Changing an antibody Fv against ribosomal protein uL18

The target is large ribosomal subunit protein uL18: MRRSSENKNSRRQIRHARVRARVSGTKEKPRLSVFRSLRNITVQLIDDTASKTLCQSGGKEVGKEKVENYSGKCAVAYLAGKKLAEKAKALGVTKAVFDRGGYQYHGRVAALAAGARDGGLEF

The starting Fv, numbered sequentially along each chain: VH: EVQLVESGGGLVQPGRSLTLSCGASGFTFRLISMHWVRQAPGKGLEWVSGILAVIGETGYADSVKGRFIISRDNAKNSLYLHMRSLTAEDTALYYCAKEPGPQDDPDLGFDYWGQGTLVTVSS VL: QSVLTQPPSVSAAPGQKVAISCSGSTSNIGSNGVSWYQQFPGTAPKLLLYDNNKRPSGIPDRFSGSKSGTSATLGITGLQTGDEAVYFCSTDADGGVVYLFGGGTKLTVL

Predicted structure:
């Protein structure tokens, strides 16, 4: 008799897969995909039709400049989103569809979205 | 300082449509996720709909899906609820409520509520 | 019936204590923090507790909260007649997009 053990990561992946059922990216309107760990936040623009990451950004790439409305980890997330938008512009990409990654839309995730919007991405 | 003022309620016949408005002031509206919560006379609270700041993702209670549409106009600091195909079960006081701002504890619940606008659906 | 289940009413004498329960599921209370709201007749709800046990400014420490598994509890000690109100639990049900409220519990102070 076989028993499979439940994996906490597989439950998170199931939640994200359900989000992905209604969120998909193309070259012209890529998927803005957020990954959040305890210490870091990263973000990618993904063309799902080609299985290709067009560009990415993260908290490790951004400075500590002062940001209106945000502080701490949220300021870092905001700047990462803005940096992603700058990289997107350099590729001629102005539109995206936001994928919140199975996370609650609070704190760093919301700050990253605001930064990407202020950096010029439409979503 | 924070103010939320609902309007647009009234008496309406079953099957008709009505649009509610919520005017907001005292906070940076474009960065704040917003919600509608209703209370039928003598009954408890029912969450109706929400709209996320920036990315604009919406959610609806099963009881109103397909009939109600939430929207916002950041330039006017206004939240809307477009209600179609109204029935007697939609009779309630409709509250506008806000989530915490970017400098508040992100886990803070609905921290400010309006006074509500009454919708009565009766023939 | 509400997805979050609360007793319809509770009562206790002034100076005593009371507990109000809120039962949900793994996908809501089991995964997310619980908020509590206080509502007096004819007024809008007021945030009382958030993230299970945190108090906003101005809420006295005789209001407390806890969560175990898929159930949450609001505790009130040193009951006063002014605590008579309806108490609602609430939680996130889908990524900060969808929320749920309990049916409410009417507290009577006898």

All structures and outcomes here are computed predictions, unverified by measurement.

1. VH Leu31 rests on target Asn69, while VL Gly95 and Tyr99 hydrogen-bond to target Tyr105 and His106, respectively. What happens to binding on changing VH leucine 31 to tyrosine, VL glycine 95 to tyrosine and VL tyrosine 99 to asparagine? Prediction: It probably deteriorates sharply, so the starting Fv remains the working design. The binder shifts, both hydrogen bonds vanish, and CDR-H2 loses contacts with target Tyr105 and Phe123. The added rings may not fit the original pose.

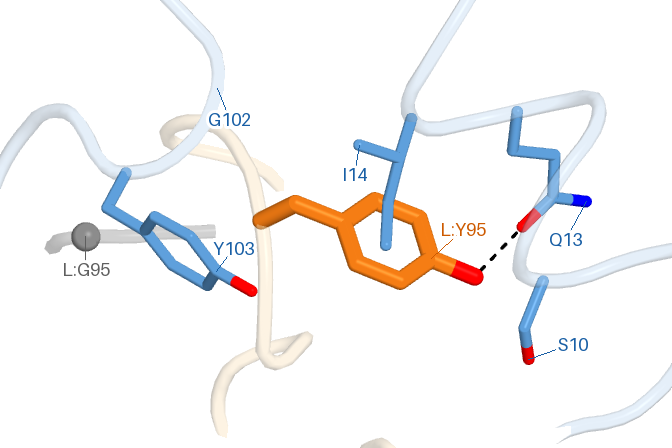
VL glycine 95 to tyrosine near target Ile14 and Gly102, with the old side chain gray (overlaid on the new pose), the new orange and target residues blue. Dashes in these pictures mark polar contacts in a single prediction; the description keeps to bonds found in a majority of the models.

2. VH Leu52 contacts target Tyr105, VH Val54 nestles against target Ala113, Ala114, Arg117 and Phe123, and VH Gln103 meets target Asn69. Any benefit from changing leucine 52 to phenylalanine, valine 54 to tyrosine and glutamine 103 to aspartate? Prediction: None; they are a major liability. No reliable pose emerges, perhaps because the rings overcrowd CDR-H2.

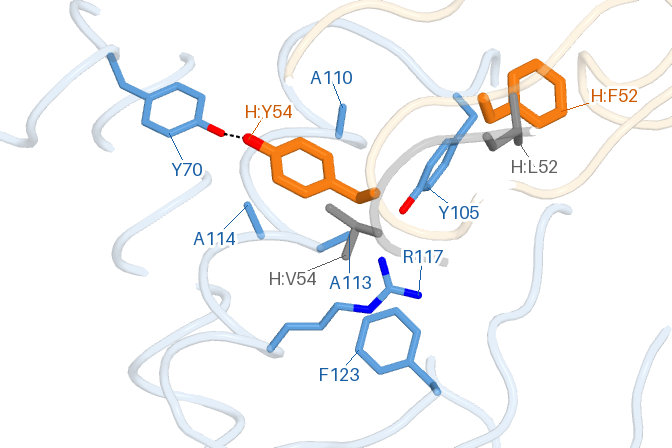
VH valine 54 to tyrosine and leucine 52 to phenylalanine, with target Tyr105 and Phe123.

3. In CDR-H3, VH Glu99 and Pro106 only graze target His106. Would a variant changing glutamate 99 to leucine and proline 106 to glutamate bind the target better or worse than the working design? Prediction: Better, and it becomes the new working design. VH Leu99 makes no lasting contact, but VH Glu106 forms a backbone hydrogen bond with target His106. VH Pro102 gains packing against target Gly107, and VH Asp105 against target Arg36, although VH Glu57 loses its salt bridge to target Arg22. The loop may be settling more closely.

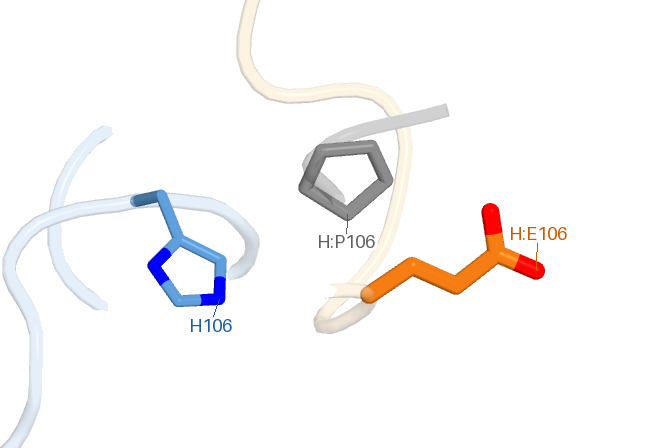
VH proline 106 to glutamate beside target His106, with the old binder overlaid on the new pose.

4. VH Pro102 lies against target Tyr70, Gly107 and Ala110, VH Asp105 salt-bridges target Arg36 and Arg108, and VL Gly95 pairs backbones with target Tyr105. How does binding shift on changing proline 102 to alanine, aspartate 105 to serine and glycine 95 to leucine? Prediction: It shifts downward. VL Leu95 adds packing, but VH Ser105 loses both bridges and VL Asp94 loses its bridge to target Arg100. The lost charge pairs probably outweigh the gain.

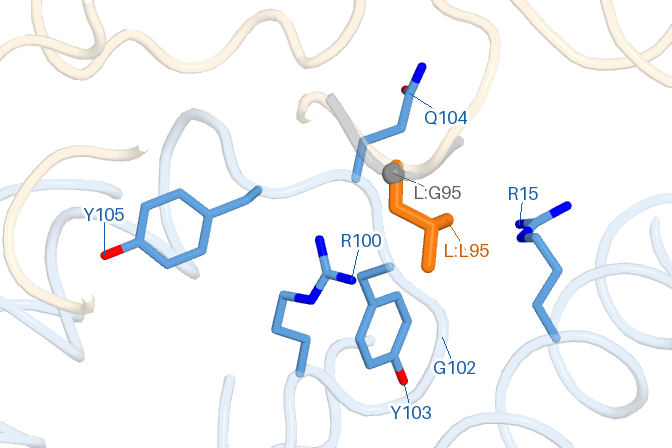
VL glycine 95 to leucine, with target Arg15, Arg100 and Tyr103.

5. VH Gln103 and Asp104 skim the target around its Cys74. What would you anticipate from changing glutamine 103 to lysine and aspartate 104 to serine? Prediction: Essentially no change, so the working design stays. VH Ser104 gains a backbone hydrogen bond with target Gly107, while VH Lys103 remains peripheral. Neither side chain seems to contribute much.

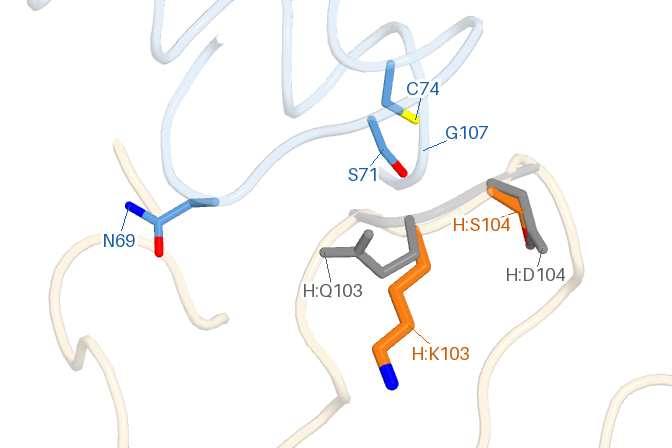
VH aspartate 104 to serine and glutamine 103 to lysine, with target Cys74 and Gly107.

6. VH Leu31 leans on target Asn69 and Tyr70, and VL Asp94 bridges to target Arg100. What happens to binding on changing leucine 31 to serine and aspartate 94 to glutamate? Prediction: It probably deteriorates greatly. VH Ser31 has no stable contact, and VL Glu94 only brushes the arginine. Serine may be too small to pack, and glutamate too long to align its charge.

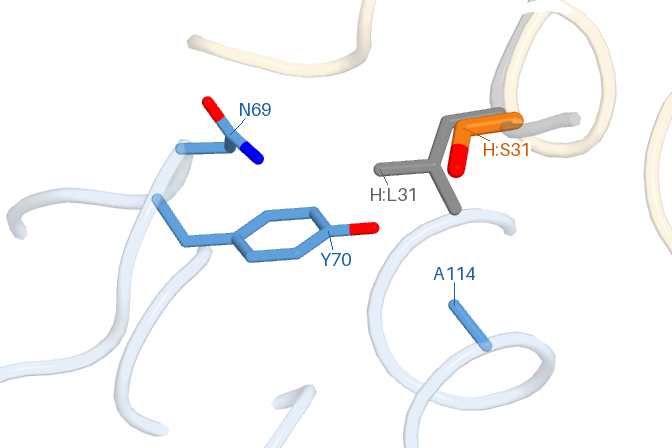
VH leucine 31 to serine, with target Asn69 and Tyr70.

7. VH Val54 sits against the target helix bearing Ala114, VH Pro102 contacts target Tyr70, and VH Asp104 grazes target Gly107. Any benefit from changing valine 54 to tyrosine, proline 102 to phenylalanine and aspartate 104 to glutamate? Prediction: None; binding suffers badly. No dependable pose remains to explain why, though round 2 shares VH Tyr54, suggesting crowding there.

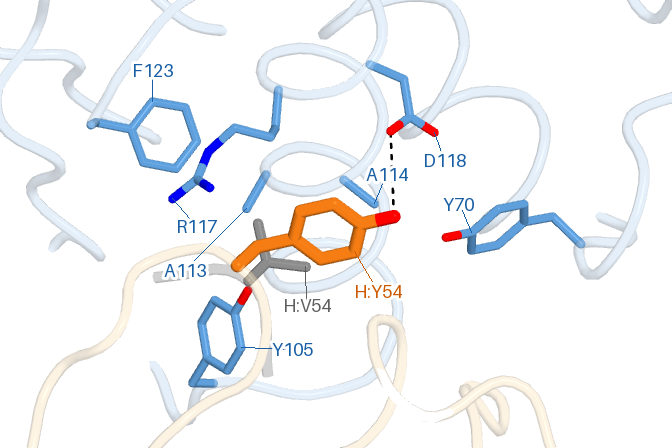
VH valine 54 to tyrosine, with target Ala114, Arg117 and Phe123.

8. VH Ala53 and VL Gly95 make backbone hydrogen bonds with target Tyr105, while VH Pro102 touches target Tyr70, Gly107 and Ala110. After changing alanine 53 to valine, proline 102 to alanine and glycine 95 to arginine, would the Fv bind better or worse than the working design? Prediction: Far worse. All three new residues make only glancing contact, and CDR-H3 trades target His106 for Lys73 and Cys74. Extra bulk near target Tyr105 may displace the binder.

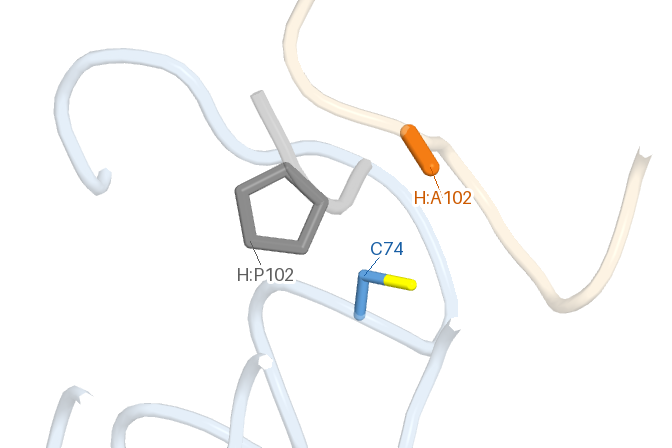
VH proline 102 to alanine near target Cys74, with the old binder overlaid on the new pose.

9. VH Gln103 skims target Cys74, VH Asp107 brushes target Gln104, and VH Leu108 rests on target His106. How does binding shift on changing glutamine 103 to glutamate, aspartate 107 to asparagine and leucine 108 to proline? Prediction: It shifts upward, and all three join the working design. VH Asn107 hydrogen-bonds to target Gln104, VH Pro108 keeps the histidine contact, and VH Glu103 stays peripheral. VH Glu57 also regains its bridge to target Arg22. Proline may steady the loop in a useful shape.

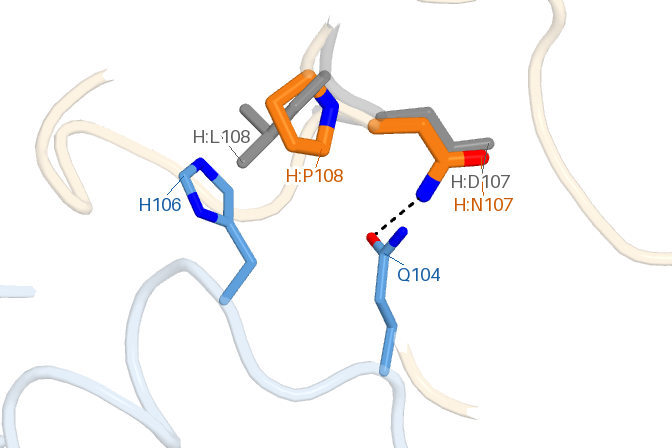
VH aspartate 107 to asparagine and leucine 108 to proline, with target Gln104 and His106.

10. VH Ala53 has its backbone bond with target Tyr105, and VL Asp92 hydrogen-bonds to target Gln104. What would you anticipate from changing alanine 53 to tryptophan and aspartate 92 to leucine? Prediction: A steep decline. The binder cannot be placed with confidence. Tryptophan probably lacks room, and leucine's side chain cannot hydrogen-bond.

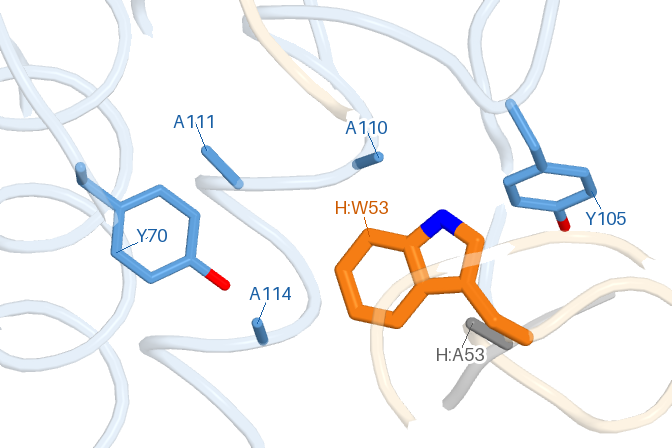
VH alanine 53 to tryptophan, with target Tyr70, Tyr105 and Ala110.

11. VH Asn107 bonds to target Gln104, and VH Pro108 contacts target His106. What happens to binding on reverting asparagine 107 to aspartate and proline 108 to leucine? Prediction: It probably deteriorates. Both contacts survive, but VH Pro102 loses its packing against target Ala110. The asparagine and proline pair therefore seems to matter, possibly through loop shape.

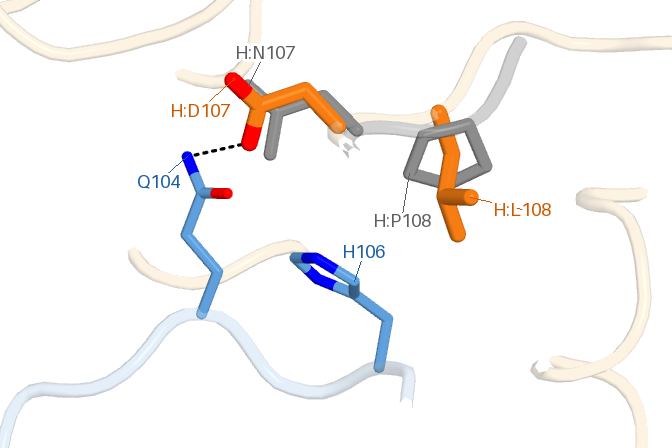
VH asparagine 107 to aspartate and proline 108 to leucine, with target Gln104 and His106.

12. VH Pro100 lightly touches target His106, which VH Pro108 contacts more fully. Any benefit from changing proline 100 to arginine and proline 108 to leucine? Prediction: None; they are a liability. VH Leu108 keeps the contact, but VH Arg100 finds no steady partner, and VH Pro102 and Asp105 lose some packing. Removing two prolines may loosen CDR-H3.

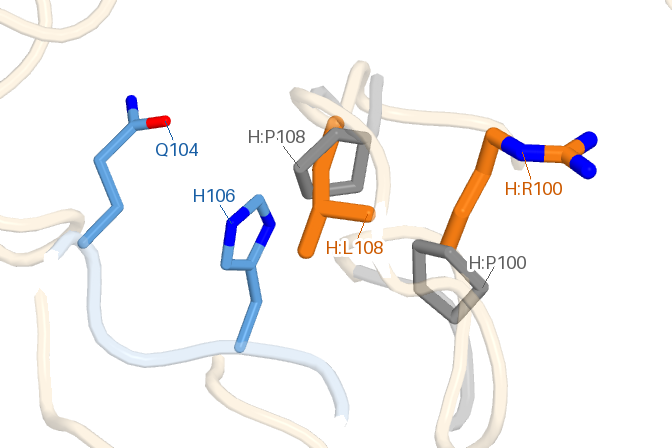
VH proline 108 to leucine and proline 100 to arginine, with target Gln104 and His106.

13. VH Leu31 meets target Asn69, and VL Gly95 pairs backbones with target Tyr105. Would a variant changing leucine 31 to serine and glycine 95 to threonine bind the target better or worse? Prediction: Worse than the working design. VL Thr95 keeps the pairing and hydrogen-bonds to target Arg100, but VL Asp94 loses its bridge there, and VH Ser31 only grazes target Tyr70. Either loss could be responsible.

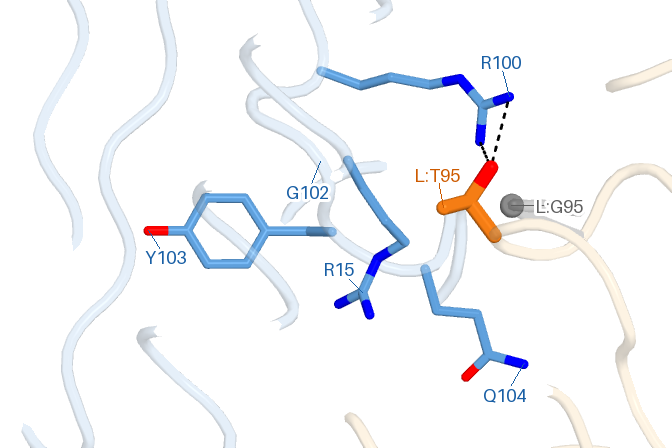
VL glycine 95 to threonine, with target Arg100 and Tyr103.

14. VH Pro100 skims target His106, VH Asn107 bonds to target Gln104, and VL Gly95 to target Tyr105. How does binding shift on changing proline 100 to methionine, asparagine 107 to aspartate and glycine 95 to arginine? Prediction: It shifts downward. VH Met100 and Asp107 make only faint contact. VL Arg95 approaches target Arg22 and Arg100, which lose their bridges to VH Glu57 and VL Asp94, respectively. Repulsion between positive charges plausibly contributes.

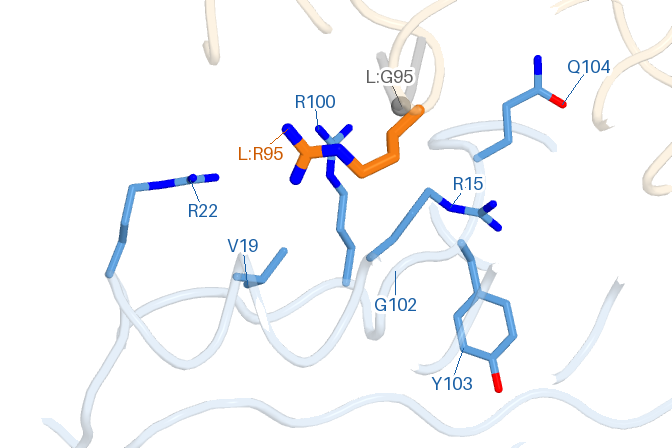
VL glycine 95 to arginine, with target Arg15, Arg22 and Arg100.

15. VH Arg30 salt-bridges target Asp118, VH Pro100 brushes target His106, and VL Gly95 bonds to target Tyr105. What would you anticipate from changing arginine 30 to glycine, proline 100 to glutamate and glycine 95 to arginine? Prediction: A large decline. VH Gly30 loses contact, VH Glu100 stays marginal, and VL Arg95 again sits among like charges, with the same two bridges broken. Losing a third, to target Asp118, may deepen the fall.

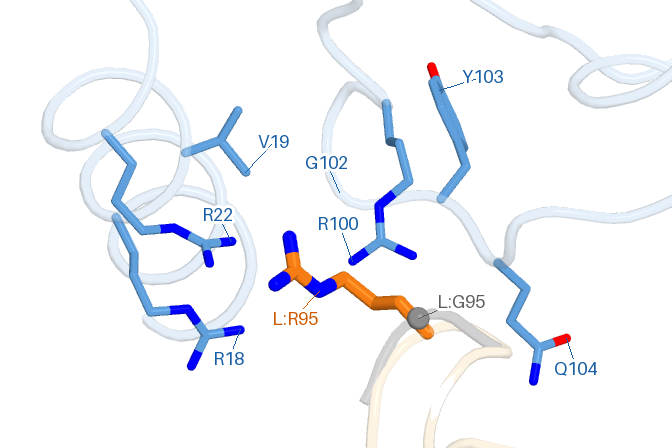
VL glycine 95 to arginine, with target Arg18, Arg22 and Arg100.

The best design combines rounds 3 and 9, carrying VH Leu99, Glu103, Glu106, Asn107 and Pro108. It has a confidently modelled interface and is predicted to bind better than the start.

Its sequence: VH: EVQLVESGGGLVQPGRSLTLSCGASGFTFRLISMHWVRQAPGKGLEWVSGILAVIGETGYADSVKGRFIISRDNAKNSLYLHMRSLTAEDTALYYCAKLPGPEDDENPGFDYWGQGTLVTVSS VL: QSVLTQPPSVSAAPGQKVAISCSGSTSNIGSNGVSWYQQFPGTAPKLLLYDNNKRPSGIPDRFSGSKSGTSATLGITGLQTGDEAVYFCSTDADGGVVYLFGGGTKLTVL

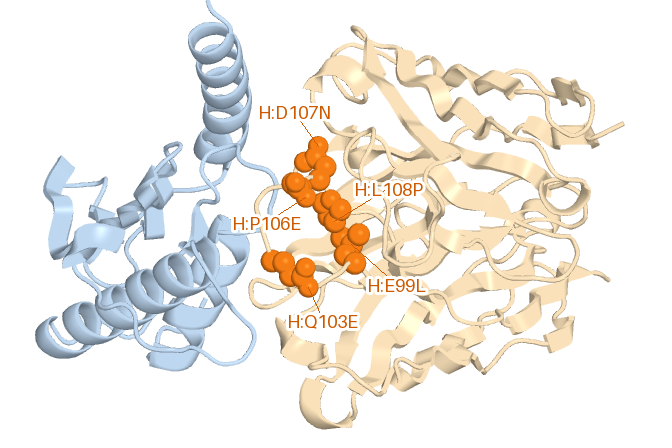
The final complex, with the target pale blue, the binder pale orange and changed side chains as orange spheres.

What does this target want? The predictions favor acidic side chains facing its arginines: VH Asp105 for target Arg36 and Arg108, VH Glu57 for target Arg22 and Arg100, and VL Asp94 for target Arg100. Conversely, VH Arg30 pairs with target Asp118.

They also favor aliphatic residues at VH 52 to 55, around target Tyr105 and Phe123, and leucine at VH 31 against target Asn69. Polar VH Asn107 and VL Asp92 hydrogen-bond to target Gln104, while VH Pro102 and Pro108 supply packing and perhaps rigidity.

They disfavor aromatic bulk at VH 53 and 54, broken salt bridges, and replacing VL Gly95, notably with a positive charge. Because the changes always come in groups, each single-position preference remains an inference.